# Substitutions in an antibody Fv against 4-carboxymuconolactone decarboxylase

The binder covers a mostly helical surface near the N-terminus of 4-carboxymuconolactone decarboxylase from Burkholderiales, where charged side chains lie among alanines and leucines. Every structure and binding outcome here is computed, and none is measured.

Target sequence: MNDEQYAKGLATRRQVMGEDFVARALGGATEFTRPMQDYITHNAWGDVWQRPGLDLKTRSLITVAMLTALGKQHELKGHVRGALNNGATVAEIQEVLLHASIYCGVPTAVEAFRSAAEVVDAPPA

Starting Fv: VH: EVQLVESGGGLVQPGGSLRLSCAASGFTVSESFMHWVRQAPGKGLEWVGALVSPTTTFYNSNLKSRFTISRDTSKNTVYLQMNSLRAEDTAVYYCARLSVNTNQYSKDYWGQGTLVTVSS VL: DIQMTQSPSSLSASVGDRVTITCRASESFNNLLSWYQQKPGKAPKLLIYNAKNLESGVPSRFSGSGSGTDFTLTISSLQPEDFATYYCKQDFLLPYTFGQGTKVEIK

Here is the predicted structure of the unmutated complex.
Amino acid sequence: MNDEQYAKGLATRRQVMGEDFVARALGGATEFTRPMQDYITHNAWGDVWQRPGLDLKTRSLITVAMLTALGKQHELKGHVRGALNNGATVAEIQEVLLHASIYCGVPTAVEAFRSAAEVVDAPPA
Amino acid sequence: EVQLVESGGGLVQPGGSLRLSCAASGFTVSESFMHWVRQAPGKGLEWVGALVSPTTTFYNSNLKSRFTISRDTSKNTVYLQMNSLRAEDTAVYYCARLSVNTNQYSKDYWGQGTLVTVSS
Amino acid sequence: DIQMTQSPSSLSASVGDRVTITCRASESFNNLLSWYQQKPGKAPKLLIYNAKNLESGVPSRFSGSGSGTDFTLTISSLQPEDFATYYCKQDFLLPYTFGQGTKVEIK
Repeated sequence: MNDEQYAKGLATRRQVMGEDFVARALGGATEFTRPMQDYITHNAWGDVWQRPGLDLKTRSLITVAMLTALGKQHELKGHVRGALNNGATVAEIQEVLLHASIYCGVPTAVEAFRSAAEVVDAPPA
Repeated sequence: EVQLVESGGGLVQPGGSLRLSCAASGFTVSESFMHWVRQAPGKGLEWVGALVSPTTTFYNSNLKSRFTISRDTSKNTVYLQMNSLRAEDTAVYYCARLSVNTNQYSKDYWGQGTLVTVSS
Repeated sequence: DIQMTQSPSSLSASVGDRVTITCRASESFNNLLSWYQQKPGKAPKLLIYNAKNLESGVPSRFSGSGSGTDFTLTISSLQPEDFATYYCKQDFLLPYTFGQGTKVEIK
């Protein structure tokens, strides 16, 4: 694993998702789950999220949309906070979820709204 | 209330070893990036290292072969193992929880520091 | 590693003066930069995070500015309690690095 790529990935992951979120994710890793956490930091954050073709805010909004479609509510809540950290507005997140209702179905979008509301209605830590 | 209390400092001869402890209360050490920062008398602050995960630590490039950071979650304690100590390692060593990377809120917690003196 | 070069290393000023301290990074990074105040015998105290954001409880005479490689701490009207040493720290890339410090003394 490239130590420099990992370090840059960790820096971006912390900036986007928040220091405490990342610390809990990495600190909660077990021997079984650690390879996945290393892979996420190194490859998602250290490679794909480093690419200049989209800014961090756009990448966060896209991630919110994809997690909504996949029904991954725990991951969705983290990335809603990440989008806000990257300068997305509550209105922009609302628009992403409304858009998802057309292409992923109303029940999927309603569930995502419920999860996102928990983050949007709570002040940052 | 978050508190960090360092201990284990003292006088040690060059080439010796010493283990510092940082006992935390008010939060769980495994849920935070825990840092060590040192300051030689009359000098500036120098970042020593951070424990990022159970198996991942980052160190000041000049120190990483001699210093090891670890933790014991059952005791809610972080350690700094210092080996092959040199006179230039004489410093006050601080343990810190540094959460300054949030976009809207930041909370720093620092211990009181523990003095390590390396001299003949 | 990102190196932080802080200037000046010391300055003398009178109560009421405007004081400006700068940090320059060896490479551009996102604005994860903190400013600390330290008084003798005490742990550092966070003043500014994310380059520009004032920490809770810090007087509004303190402000931070800058981006990329150049960052500035400004004290708009120096008070007696502001005589201390000030440090910048880049929080973006581990290993973290501090500037070498600026001692602000009574003229």

Numbering is sequential along each chain. Binder residues are marked heavy or light, and all others belong to the target.

## Heavy T56Q/R97E/S99L and light N30D

Is this mutant predicted to outperform the starting design at binding?

Result: No, it falls far short. In the starting design, CDR-H3 holds Asp20 through a salt bridge from heavy Arg97 and a hydrogen bond from heavy Ser99. Heavy Thr56 rests on Tyr6, and light Asn30 hydrogen-bonds to Gln15. The mutant cannot be placed reliably. An acid facing Asp20 may be repelled, but no substitution is tested alone.

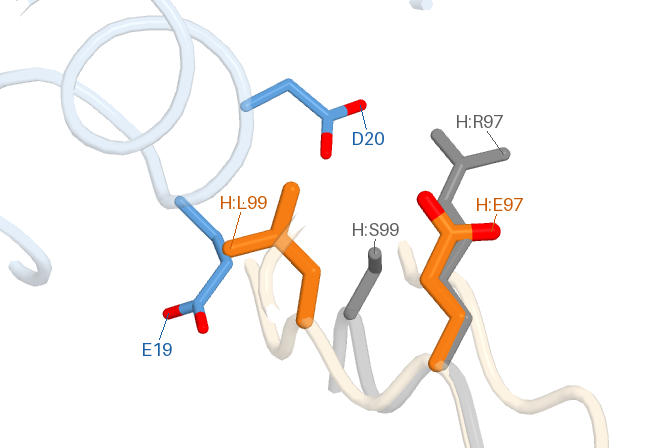
Heavy S99L/R97E laid onto the earlier pose near Glu19 and Asp20, with old side chains gray, new ones orange and target residues blue. Here and below, any dashes link polar atoms that lie close in one sampled model; the description keeps to bonds found in a majority of the models.

## Heavy V52A/T56I and light N30D

Is this mutant a stronger predicted binder than the starting design?

Result: No, about equivalent. In CDR-H2, heavy residue 52 trades Leu10 for Leu26, and heavy residue 56 leaves Tyr6 for Leu26 and Arg34. Light Asp30 only grazes Gln15, losing the hydrogen bond. Light Tyr96 gains one to Glu19, while heavy Ser53 loses Leu26. Gains and losses seem to cancel, and the starting design stays.

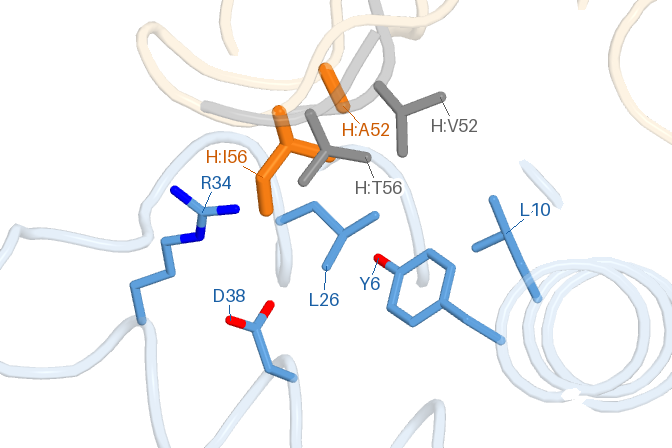
Heavy V52A/T56I with target Tyr6, Leu10, Leu26, Arg34 and Asp38.

## Heavy F33T/N101L and light L93A

After these substitutions, how well is the Fv expected to bind?

Result: Probably far less well than before. Heavy Phe33 in CDR-H1 lies against Arg14, Glu19, Val22, Ala23 and Leu26, light Leu93 covers Ala7 and Lys8, and heavy Asn101 brushes Glu19. The mutant has no dependable pose, plausibly because threonine and alanine are too small to replace that packing.

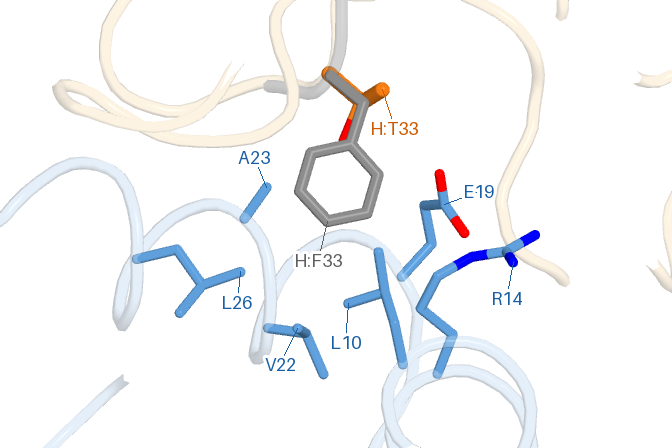
Heavy F33T laid onto the earlier pose among Arg14, Glu19, Val22, Ala23 and Leu26.

## Heavy S32Y

In the model, does heavy S32Y tighten or loosen the complex?

Result: It tightens the complex, and this mutant becomes the working design. The CDR-H1 serine skims Ala23, and the tyrosine only skims Asp20 and Ala23. Heavy Arg97 even loses its salt bridge to Asp20, so the contacts do not explain the gain.

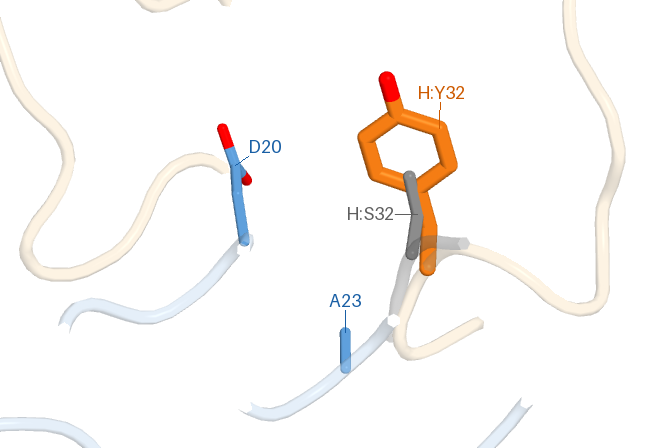
Heavy S32Y with target Asp20 and Ala23.

## Light L32G

Is light L32G predicted to outperform the working design?

Result: No, it underperforms. The CDR-L1 leucine lightly touches Arg14 and Gln15, whereas glycine makes no lasting contact. Light Asn30 also loses its hold on Gln15, and light Phe92 loses Ala11, although heavy Asn103 gains packing on Asn85. The leucine may support its neighbours in a way that flexible glycine cannot.

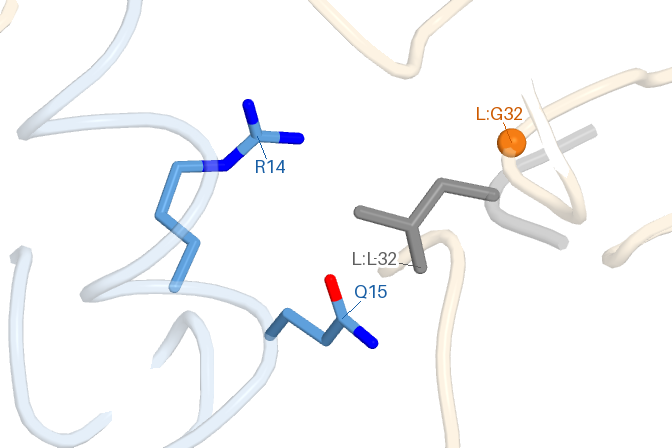
Light L32G with target Arg14 and Gln15.

## Heavy N101E

Is heavy N101E a stronger predicted binder than the working design?

Result: No, weaker. The CDR-H3 asparagine grazes Arg14, Gly18 and Glu19. The longer glutamate packs against Gly18 and hydrogen-bonds to the Asp20 backbone, while heavy Pro54 gains contact with Gly27. However, the new carboxylate sits close to that of Asp20, and repulsion may outweigh the gains in this setting.

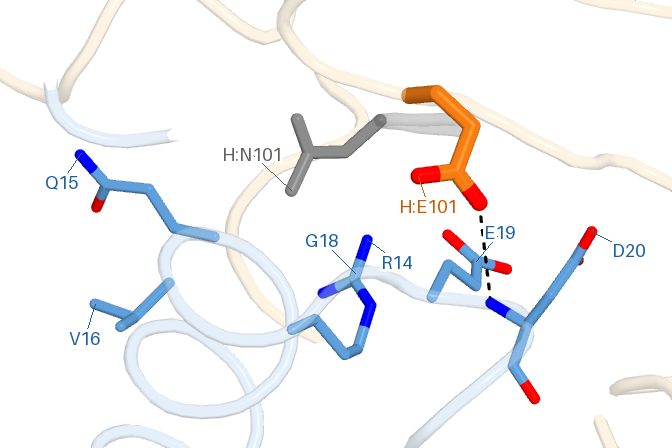
Heavy N101E with target Arg14, Gly18, Glu19 and Asp20.

## Heavy F33Y/Q104L and light F92Y/L93W

How well is the Fv expected to bind after these substitutions?

Result: Probably far less well than before. In the working design, heavy Phe33 packs broadly, light Phe92 and Leu93 in CDR-L3 cover Ala7, Lys8 and Ala11, and heavy Gln104 brushes the target's C-terminus. No trustworthy pose emerges for the mutant. Added hydroxyls and a bulky indole may crowd the interface, though their effects cannot be separated.

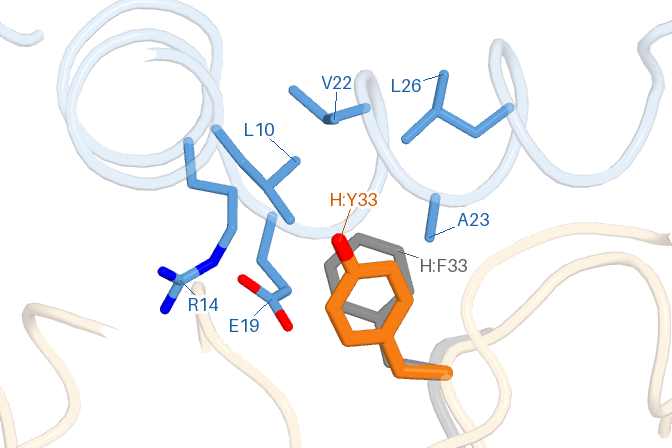
Heavy F33Y laid onto the earlier pose among Arg14, Glu19, Ala23 and Leu26.

## Light D91F

Does light D91F tighten or loosen the modelled complex?

Result: It loosens the complex greatly. Light Asp91 hydrogen-bonds to Arg14 through its own backbone, which phenylalanine could in principle do too, yet the mutant has no reliable pose. The small acidic side chain may help shape CDR-L3 around the arginine, or the ring may simply not fit.

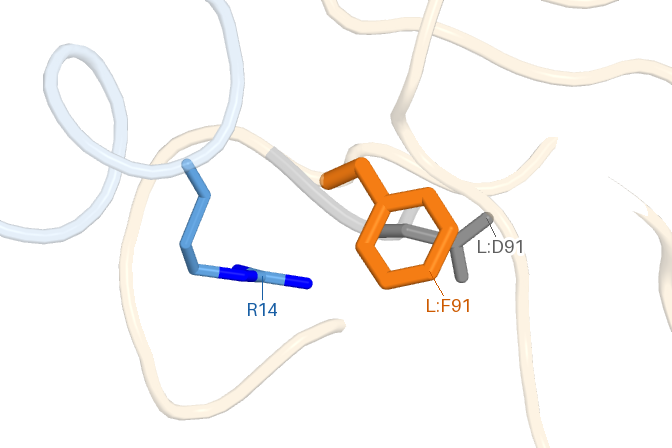
Light D91F with target Arg14.

## Heavy S53I/F58V/N103W and light L32N

Does this mutant outperform the working design in predicted binding?

Result: No, it underperforms by a wide margin. Beforehand, heavy Phe58 spans Tyr6, Ala7 and Leu10, and heavy Ser53 meets Leu26. Heavy Asn103 just reaches Asn85, as light Leu32 does Arg14 and Gln15. The mutant's placement is uncertain. Losing the aromatic cover on the target's first helix is one possible cause.

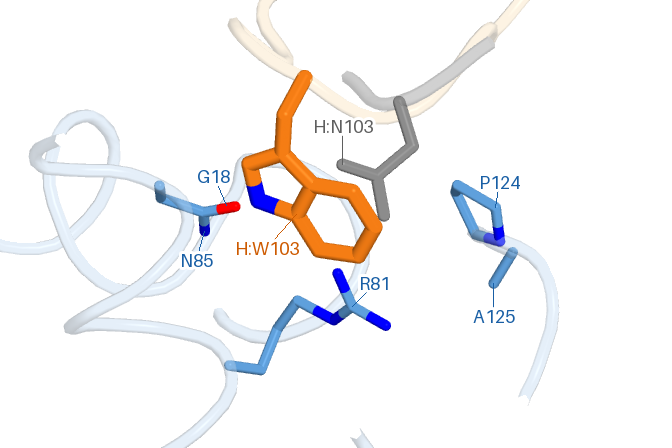
Heavy N103W laid onto the earlier pose near Gly18, Arg81, Asn85, Pro124 and Ala125.

## Heavy E31N/L98F/T102K and light L32W

Is this mutant computed to bind more strongly than the working design?

Result: Yes, more strongly, and all its substitutions are carried forward. Light Trp32 packs against Arg14 and Gln15, which leucine only grazes. Heavy Asn31 keeps the contact with Arg24, and heavy residues 98 and 102 make no steady contact before or after. Heavy Thr55 gains a hydrogen bond to Arg34 and heavy Gln104 settles on Ala125, while light Asn30 loses its grip on Gln15. The broad indole is a plausible contributor, but it is not tested alone.

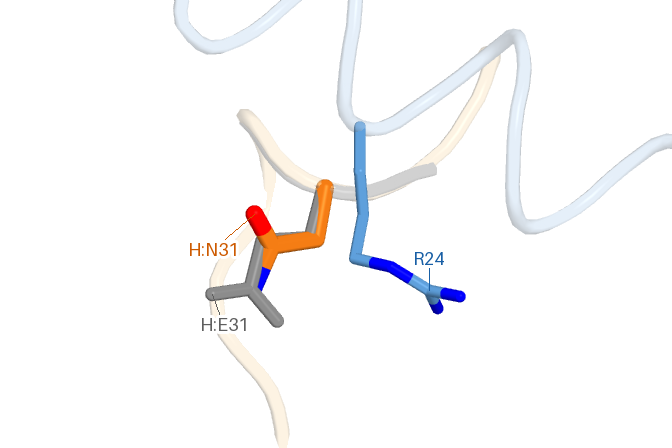
Heavy E31N with target Arg24.

## Heavy T56K/N101E/Q104K

After these substitutions, how well is the Fv predicted to bind?

Result: Probably better than before, so this becomes the working design. Heavy Lys56 keeps the packing on Tyr6 and adds a salt bridge to Asp3. Heavy Glu101 replaces glancing contacts with packing on Gly18 and Glu19 and hydrogen bonds to the backbone of Glu19 and Asp20, still near the like charge of Asp20. Heavy Lys104 gives up Ala125. Since heavy N101E alone is unfavorable in an earlier design, the lysines or the changed background may make the difference.

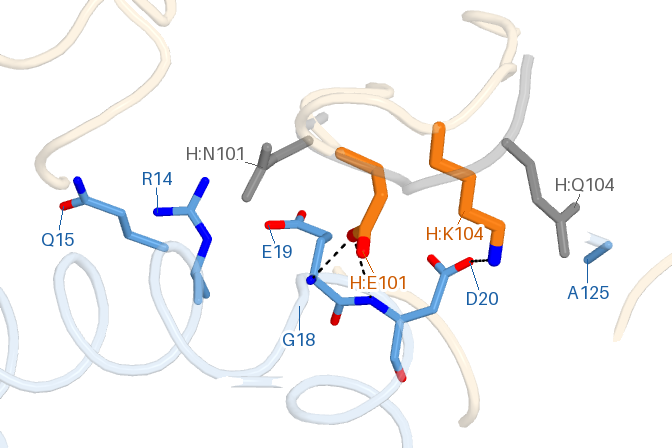
Heavy N101E/Q104K with target Gly18, Glu19, Asp20 and Ala125.

## Heavy N31Y/F33W/V52M/F58R

In the model, do these substitutions tighten or loosen the complex?

Result: They loosen it greatly. All the replaced residues pack against the target: heavy Asn31 on Arg24, heavy Phe33 on Arg14, Glu19, Val22 and Ala23, heavy Val52 on Leu10, and heavy Phe58 on Tyr6 and Ala7. The mutant finds no convincing pose, perhaps because larger or charged side chains disrupt a close fit.

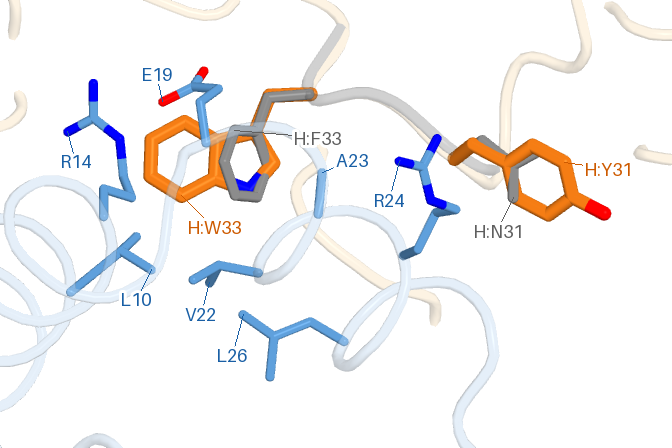
Heavy F33W/N31Y laid onto the earlier pose near Arg14, Glu19, Val22, Ala23 and Arg24.

## Heavy Y32A/K56I and light N30Y/F92Y

Is this mutant expected to outperform the working design?

Result: No, it underperforms. Heavy Ile56 touches Tyr6 and Asp38 but cannot form the Asp3 salt bridge, and heavy Ala32 no longer brushes Asp20. Light Tyr92 keeps Ala11 and Arg14 but loses Gln15, which light residue 30 still only grazes. Other contacts shift both ways: heavy Thr55 gains a hydrogen bond to Asp38, for example, while heavy Arg71 loses one to the Gly27 backbone. Removing the salt bridge and the favorable heavy Tyr32 may both contribute.

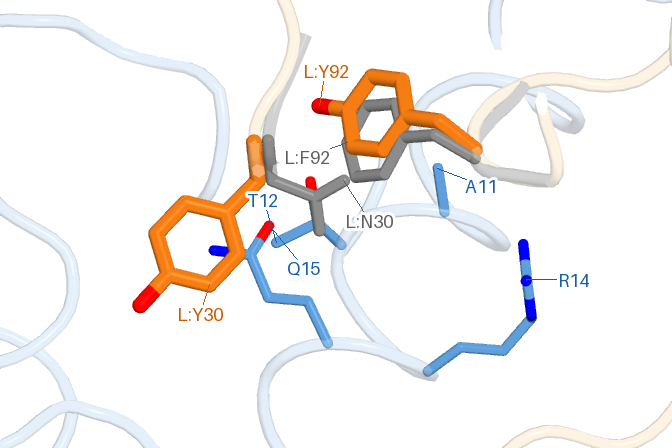
Light F92Y/N30Y with target Ala11, Thr12, Arg14 and Gln15.

## Heavy E101P/K104L and light L93G/L94F

Is this mutant a stronger predicted binder than the working design?

Result: No, weaker, and it is set aside. Heavy Pro101 loses the glutamate's contacts with Gly18 through Asp20, light Gly93 gives up Ala7 and Lys8, and heavy Phe33 loses Val22. Light Phe94 and heavy Phe58 gain packing on Leu10, and heavy Leu104 skims Ala125, apparently too little to compensate.

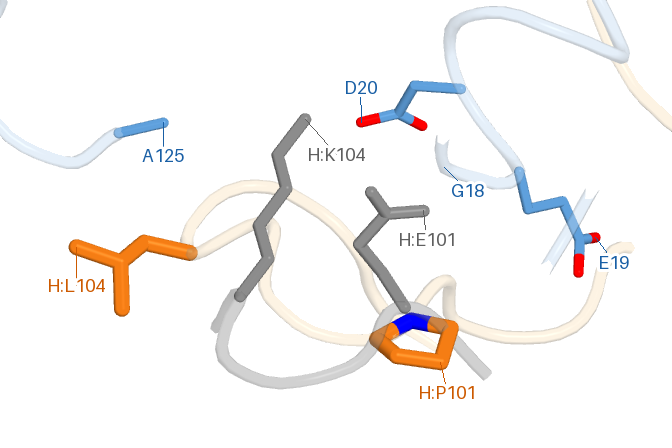
Heavy E101P/K104L with target Gly18, Glu19, Asp20 and Ala125.

## The resulting design and the target's preferences

The best design carries heavy E31N/S32Y/T56K/L98F/N101E/T102K/Q104K and light L32W. It is predicted to bind far better than the start, with a confidently modelled interface.

Final Fv: VH: EVQLVESGGGLVQPGGSLRLSCAASGFTVSNYFMHWVRQAPGKGLEWVGALVSPTKTFYNSNLKSRFTISRDTSKNTVYLQMNSLRAEDTAVYYCARFSVEKNKYSKDYWGQGTLVTVSS VL: DIQMTQSPSSLSASVGDRVTITCRASESFNNWLSWYQQKPGKAPKLLIYNAKNLESGVPSRFSGSGSGTDFTLTISSLQPEDFATYYCKQDFLLPYTFGQGTKVEIK

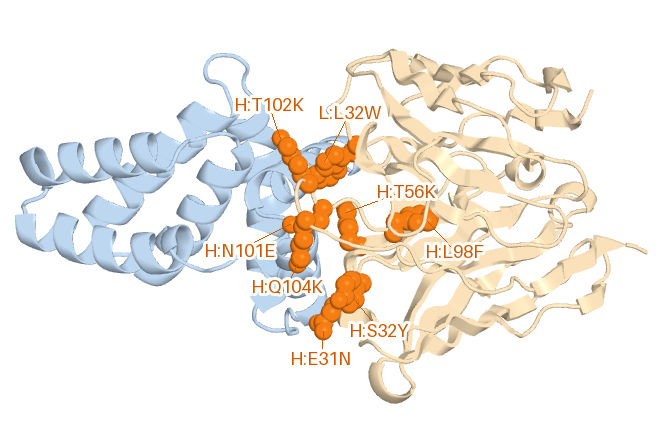
The final complex, with the target pale blue, the binder pale orange and side chains that differ from the start as orange spheres.

What does this target want from a binder? The predictions favor surrounding Arg14 with aromatic packing from heavy Phe33 and light Trp32, plus hydrogen bonds from light Tyr96 and the backbones of light Asp91 and Phe92. Along the first helix, they favor hydrophobic side chains at heavy 52 and 58 and light 92 and 93, with a lysine at heavy 56 reaching Asp3. Tyrosine at heavy 32 helps despite little contact. Glutamate at heavy 101 engages the backbone of Glu19 and Asp20, but appears in an improved design only alongside other substitutions.

The clearest things to avoid are phenylalanine at light 91 and glycine at light 32. Every mutant that replaces heavy Phe33, heavy Phe58, light Phe92 or light Leu93 is also predicted to bind less well. None of those is changed alone, but the predictions favor keeping them.